# Tuning a minibinder for aspartate 1-decarboxylase

Our target is aspartate 1-decarboxylase from Bacteroidota.

Target sequence: MLIQLLRTKIQQLVVSESSISYPGSIALPDELIEAAGLRLFELVHVNNATNGNRIITYVVRSKNEGLVTVNGAASKLFNKGDLIHVLAFGYFTEEDAVGFEPRIIYADAENRLIEAKTYAF

Starting binder: DDPYSREEKLEMFLELAKIYGVEDEEFQEYYNKLKNASDEDYEKVMLELDEYVHERVIAVAQAQQ

Co-folded model of the target and the binder:
């Protein structure tokens, strides 16, 4: 039996811009993608802590450091300056879930990496 | 105000379709429609393809559980 667990979370990014003009995605700086162990085009949940909206979309590379952009039709659920969390989940056997610790990435107000930690559930 | 060229957007859709295995006949019809869209119609057609690809990718990802 497989169970779903949080694999990684990027805590409290600031939306730099939202754009309907590009295919649905969330653009993240390489620094955060690497720290979080995310793959390009991986599906992630994006939770808007400012207004409570939530989407599922794919990760793409941002063009600049510190630039976080929510793209596509769902970008209308996000405004510049909104605080968001980015979450990725994995499926684990009950055996592999034992002692698993998600990776939590902390970023500053300029979307720069502060720290990457693992946490026990 | 649009940091991406039309070619870059088409490339994104192709990459997603390849990764998730959703390059079917309907995808090709939307893709060609977008490739040939007028400047006036571009955003509307792009959003149609975007919705199609997103729904298909989510369905594929959920079926792999």
């Amino acid at each position: 039996m497989l169970i779903q667990l949080l694999r990684t979370k990027i805590q409290q990014l600031v939306v730099s811009e939202s754009s309907i003009s590009y295919p649905g995605s969330i653009a993240l700086p390489d620094e955060l993608i690497e720290a979080a162990g995310l793959r390009l085009f991986e599906l992630v949940h994006v939770n808007n802590a400012t207004n409570g909206n939530r989407i599922i979309t794919y990760v793409v590379r941002s063009k600049n450091e510190g630039l976080v952009t929510v793209n596509g039709a769902a970008s209308k659920l996000f405004n510049k300056g909104d605080l968001i969390h980015v979450l990725a989940f994995g499926y684990f056997t009950e055996e592999d879930a034992v002692g698993f610790e998600p990776r939590i990435i902390y970023a500053d107000a300029e979307n720069r990496l502060i720290e990457a930690k693992t946490y026990a559930f | 105000d649009d940091p991406y060229s039309r070619e870059e957007k088409l490339e994104m859709f192709l990459e997603l379709a390849k990764i998730y295995g959703v390059e079917d006949e309907e995808f090709q019809e939307y893709y060609n429609k977008l490739k040939n869209a007028s400047d006036e119609d571009y955003e509307k057609v792009m959003l149609e393809l975007d919705e199609y690809v997103h729904e298909r990718v989510i369905a594929v990802a959920q079926a792999q559980q």

Every structure and binding effect we discuss is computed, not measured in a laboratory.

## 1. D2L and V57F

With D2L and V57F introduced, predicted affinity falls far below that of the starting binder. D2, in the binder's opening loop, only grazes target S21, while V57 on helix 3 rests against target L43 and Y58. The variant cannot be placed reliably on the target. Phenylalanine may be too bulky here, but we cannot separate the two swaps.

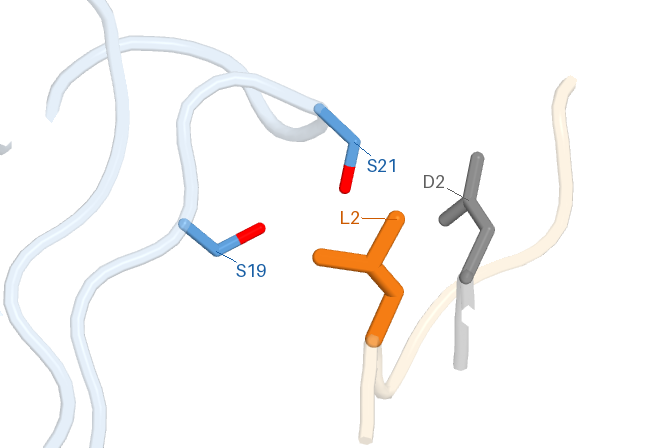
D2L, laid onto the earlier design's pose near target S19 and S21, with the old side chain gray, the new one orange and target residues blue. Only one of the repeated predictions is pictured each time, with dashes for its possible hydrogen bonds; the discussion ignores those that don't recur across predictions.

## 2. M12F

M12F is a probable improvement in modelled binding. On helix 1, the methionine touches target Y22, P23, F41, Y58 and V60. The phenylalanine gives up target Y58, adds S25 and keeps the rest. Binder H54 also moves its hydrogen bond from the backbone of target I56 to Y58. A rigid ring plausibly suits this largely aromatic, nonpolar patch, and we carry M12F forward as the running best.

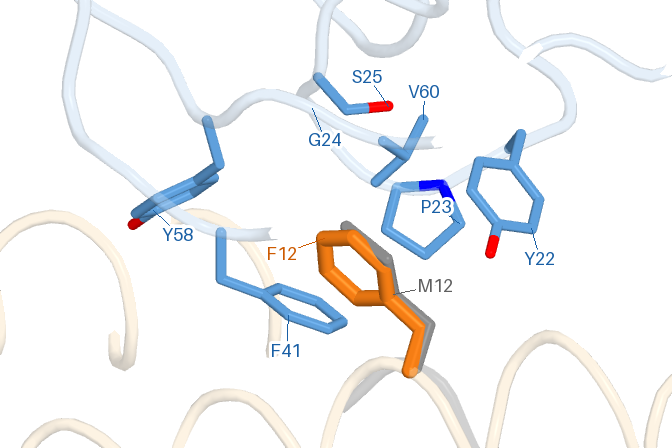
M12F among target Y22, P23, G24, S25, F41, Y58 and V60.

## 3. D2N and Y20I

The computed binding call for D2N with Y20I is a large loss. Binder D2 hardly meets the target, but Y20 on helix 1 hydrogen-bonds to the backbone of target F41. An isoleucine side chain cannot make that bond. That makes it the likelier culprit, though we have no dependable pose to check.

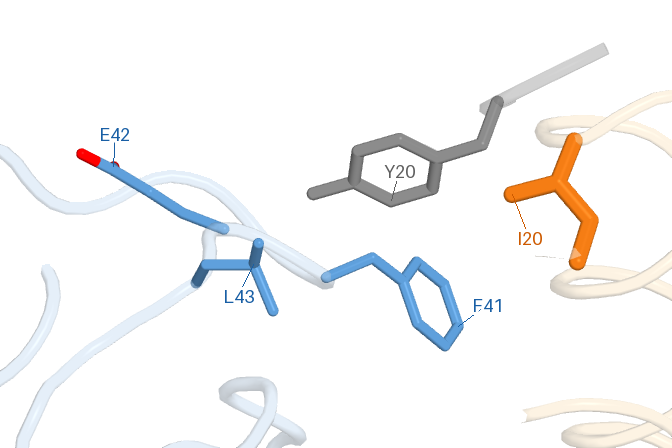
Y20I beside target F41, E42 and L43.

## 4. M46Y

There is reason to expect that M46Y makes binding much weaker. M46 on helix 3 lies against target S21, Y22 and P23. Tyrosine keeps these contacts and even hydrogen-bonds to the Y22 backbone. Elsewhere, binder Y4 loses target K63, binder H54 trades its bond to target Y58 for the I56 backbone, and binder I58 reaches that same isoleucine. Perhaps the larger ring shifts how the binder sits. Notice that a new hydrogen bond is no guarantee of a better design.

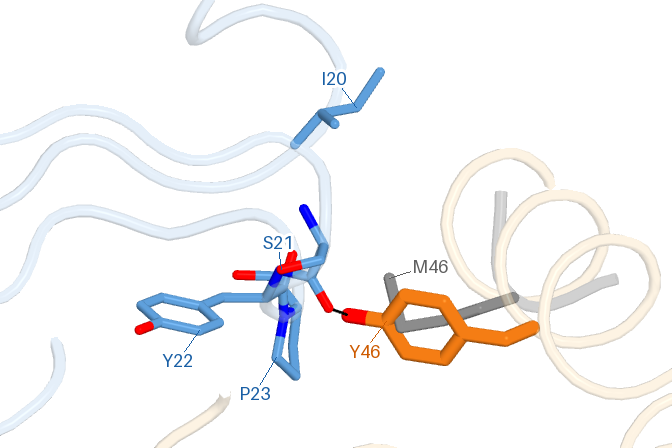
M46Y against target I20, S21, Y22 and P23.

## 5. D50V

With D50V on the binder, predicted affinity is sharply decreased relative to the running best. D50 on helix 3 touches target P23 and hydrogen-bonds to the G24 backbone. Valine's side chain cannot accept a hydrogen bond, and no convincing complex emerges. We can infer that the aspartate helps anchor this target loop.

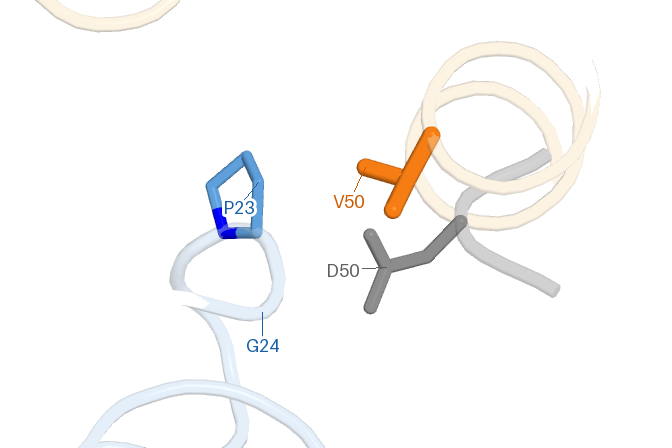
D50V next to target P23 and G24.

## 6. M46E and I58D

With M46E and I58D introduced, predicted affinity drops steeply. Both swaps put negative charge on helix 3, where M46 covers target S21 through P23 and I58 meets target L43. The variant's placement is uncertain. Burying a carboxylate is generally costly, so either swap could be responsible.

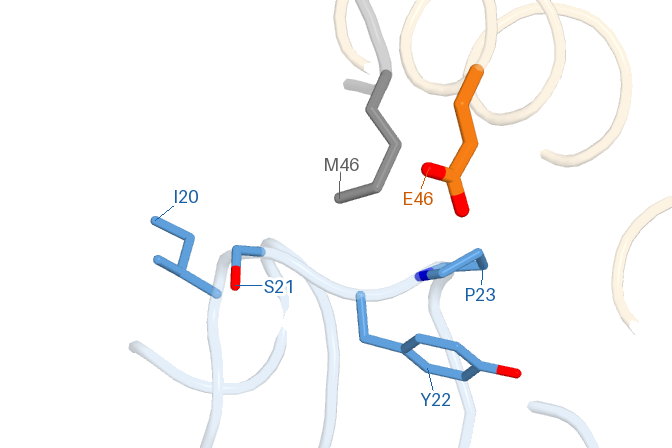
M46E near target I20, S21, Y22 and P23.

## 7. E15L and E43W

E15L with E43W is a probable impairment in modelled binding. On helix 1, L15 touches target F41, as the glutamate does. On helix 3, the tryptophan lies against target S21 instead of I20. Contacts shift elsewhere too: binder Y20 gains a bond to the backbone of target L43, while binder M46 and L47 lose target Y22 and A73, respectively. The bulky tryptophan may disturb its neighbors, though E15L could share the blame.

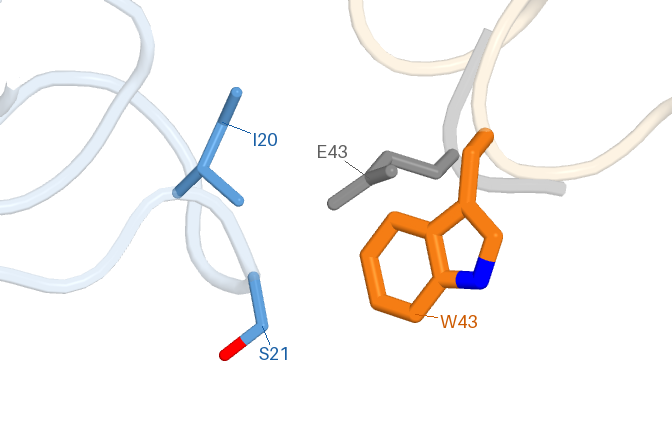
E43W beside target I20 and S21.

## 8. K9F and M46W

The computed call for K9F with M46W is a loss. On helix 1, F9 keeps the lysine's contacts with target Y22 and P23 but lacks its hydrogen bond to the S21 backbone. Binder W46 loses target P23. The binder's opening loop gains contacts with target Y22 and P23 while letting go of K63. Extra aromatic bulk seems a poor exchange for the original fit.

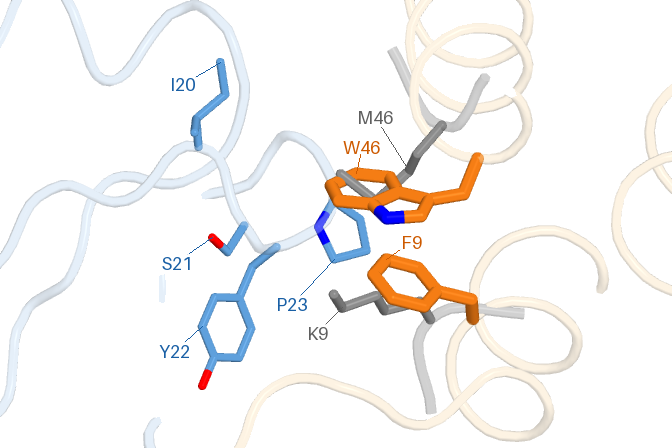
M46W and K9F around target I20, S21, Y22 and P23.

## 9. E15Y and H54W

We have reason to expect that E15Y with H54W makes binding far weaker. Binder E15 leans on target F41, and H54 on helix 3 hydrogen-bonds to target Y58. Both replacements are larger and might crowd the interface, but without a trustworthy pose, that remains a guess.

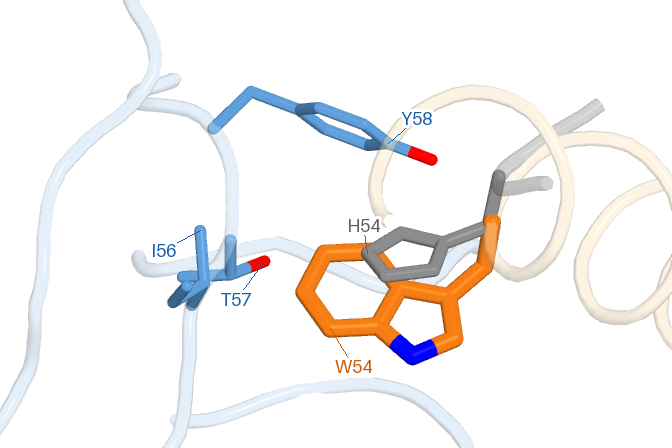
H54W near target I56, T57 and Y58.

## 10. K9Q and H54K

Put K9Q and H54K on the binder, and predicted affinity decreases relative to the running best. Q9 still touches target Y22 and P23 but loses the bond to the S21 backbone. K54 is well connected, bonding to the backbone of target I56, touching T57 and Y58, and bonding to Y58 through its own backbone. Binder F12, however, loses target S25 and V60. Those losses may outweigh what the new lysine offers.

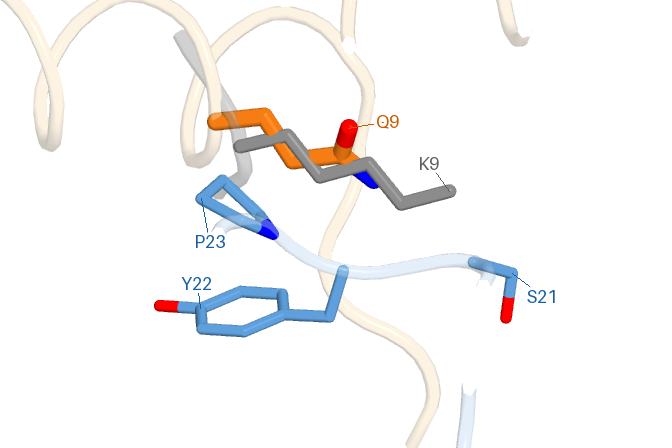
K9Q facing target S21, Y22 and P23.

## 11. I19E and M46L

With I19E and M46L introduced, predicted affinity falls. I19 on helix 1 sits against target F41, which glutamate only brushes. At binder position 46, leucine scarcely reaches target S21 and P23 and loses Y22. Both sites loosen, which probably explains the decline. Even a conservative swap can cost contacts.

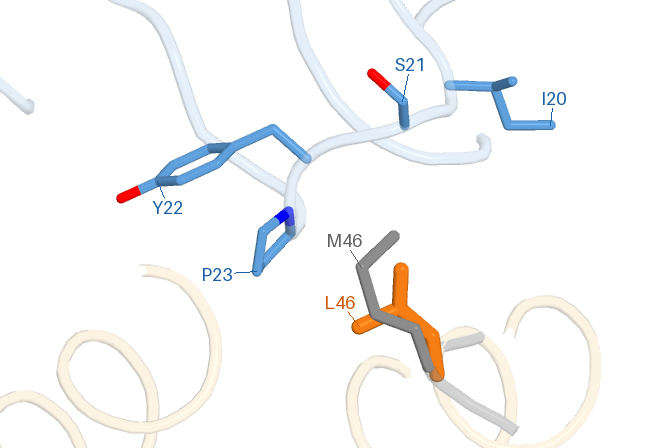
M46L alongside target I20, S21, Y22 and P23.

## 12. D1N and E43L

D1N with E43L is a probable improvement in modelled binding. The binder's first residue makes no lasting target contact in either form, and its position 43 touches target I20 both before and after. So the contacts alone don't explain the gain. Leucine may be a better partner than a charged glutamate for that nonpolar isoleucine, but neither swap is tested alone. Both join the running best.

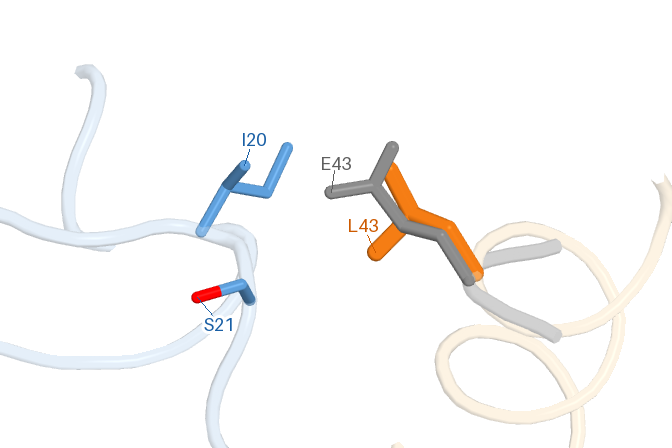
E43L beside target I20 and S21.

## 13. Y20L and A61L

The computed binding call for Y20L with A61L is a heavy loss. Binder Y20 bonds to the backbone of target F41 and touches target L43, which A61 on helix 3 only skims. No reliable complex results. L61 may add crowding, but as in design 3, a steep drop accompanies removal of the tyrosine.

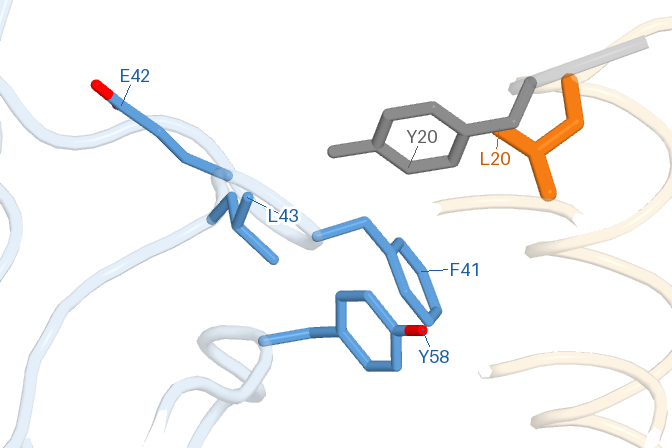
Y20L among target F41, E42, L43 and Y58.

## 14. I58M and Q64A

There is reason to expect that I58M with Q64A leaves binding about the same. On helix 3, M58 keeps target L43 and also reaches I56, while binder position 64 has no stable contact either way. The added contact brings no clear benefit in this pairing, so the running best stays as it is.

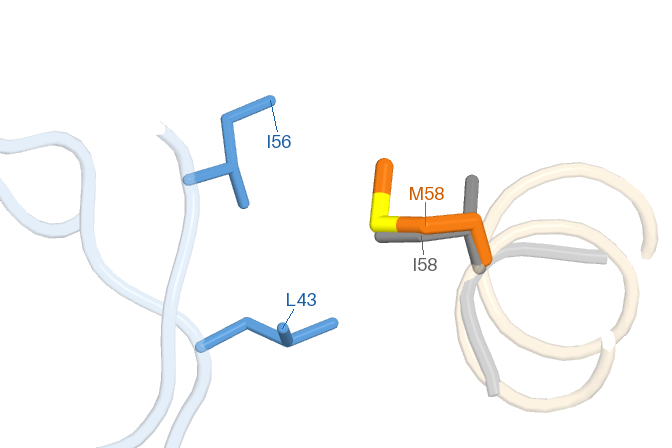
I58M against target L43 and I56.

## 15. Q65W

With Q65W on the binder, predicted affinity is decreased relative to the running best. Q65, at the binder's tail, both touches and hydrogen-bonds to target Y91. Tryptophan stays against Y91 and reaches target L2, but forfeits the bond. That polar link seems worth more than the added surface, even though binder D2 gains a bond to target S21.

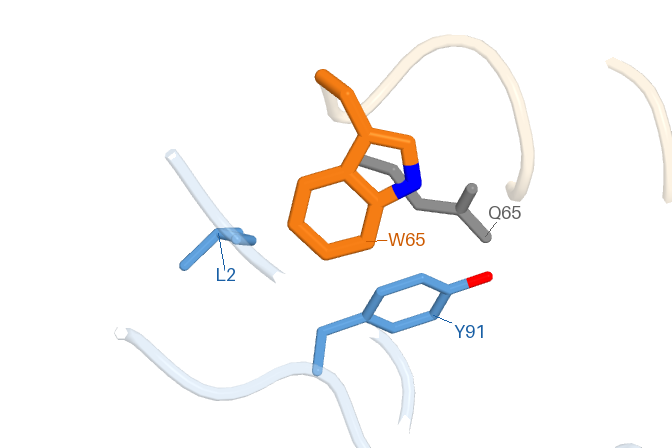
Q65W near target L2 and Y91.

## 16. Y42F and I58M

With Y42F and I58M introduced, predicted affinity rises. Binder M58 again spans target L43 and I56, while position 42 on helix 3 has no persistent target contact as either residue. Binder P3 now rests on target K63, and binder F12 on target Y58. Given design 14, we cannot credit I58M alone: Y42F may act indirectly, or Q64A may mask a benefit in that earlier pair. We keep both swaps.

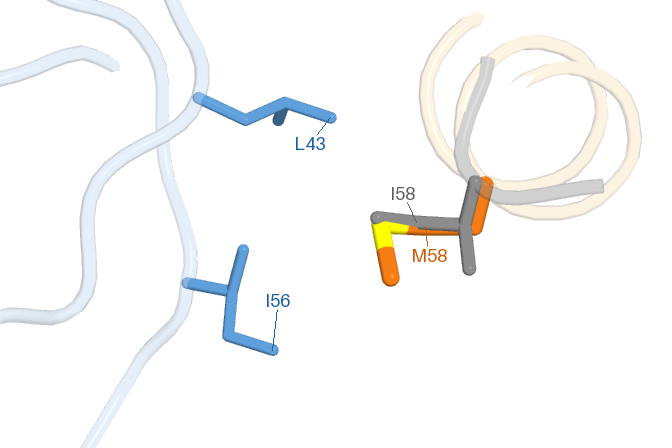
I58M with target L43 and I56.

## What this target wants

Design 16 is our best overall. It carries D1N, M12F, Y42F, E43L and I58M, has a confidently modelled interface, and is predicted to bind far better than the start.

Final binder: NDPYSREEKLEFFLELAKIYGVEDEEFQEYYNKLKNASDEDFLKVMLELDEYVHERVMAVAQAQQ

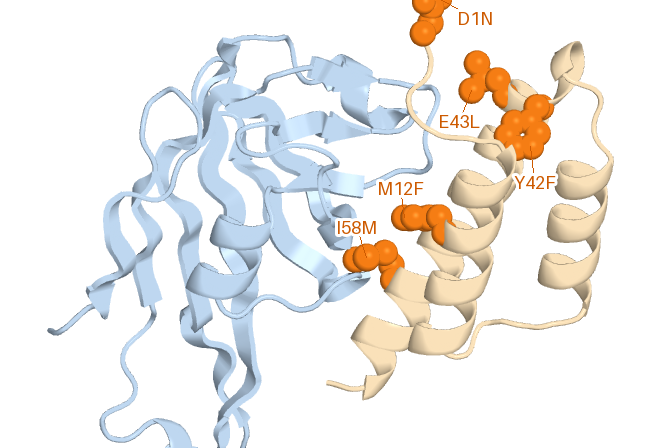
The whole final complex, with the target pale blue, the binder pale orange and side chains that differ from the start as orange spheres.

The predictions favor well-fitted nonpolar side chains on binder helices 1 and 3. The clearest cases are phenylalanine at 12, in the target's patch around Y22, P23 and F41, and flexible methionine at 46, along target S21 through P23. Paired swaps give more tentative support to binder I19 against target F41, binder L43 against target I20, and binder M58 across target L43 and I56.

They also favor keeping polar side chains that reach the target's backbone: binder D50 to G24 and, on paired evidence, binder K9 to S21 and binder Y20 to F41. Binder Q65 and H54, bonding to target Y91 and Y58, look worth preserving too.

Finally, the predictions argue against trading those hydrogen bonds for nonpolar bulk, and against large rings at binder position 46. With less certainty, they discourage bigger rings at binder positions 43, 54 and 57, and negative charge at 19, 46 and 58.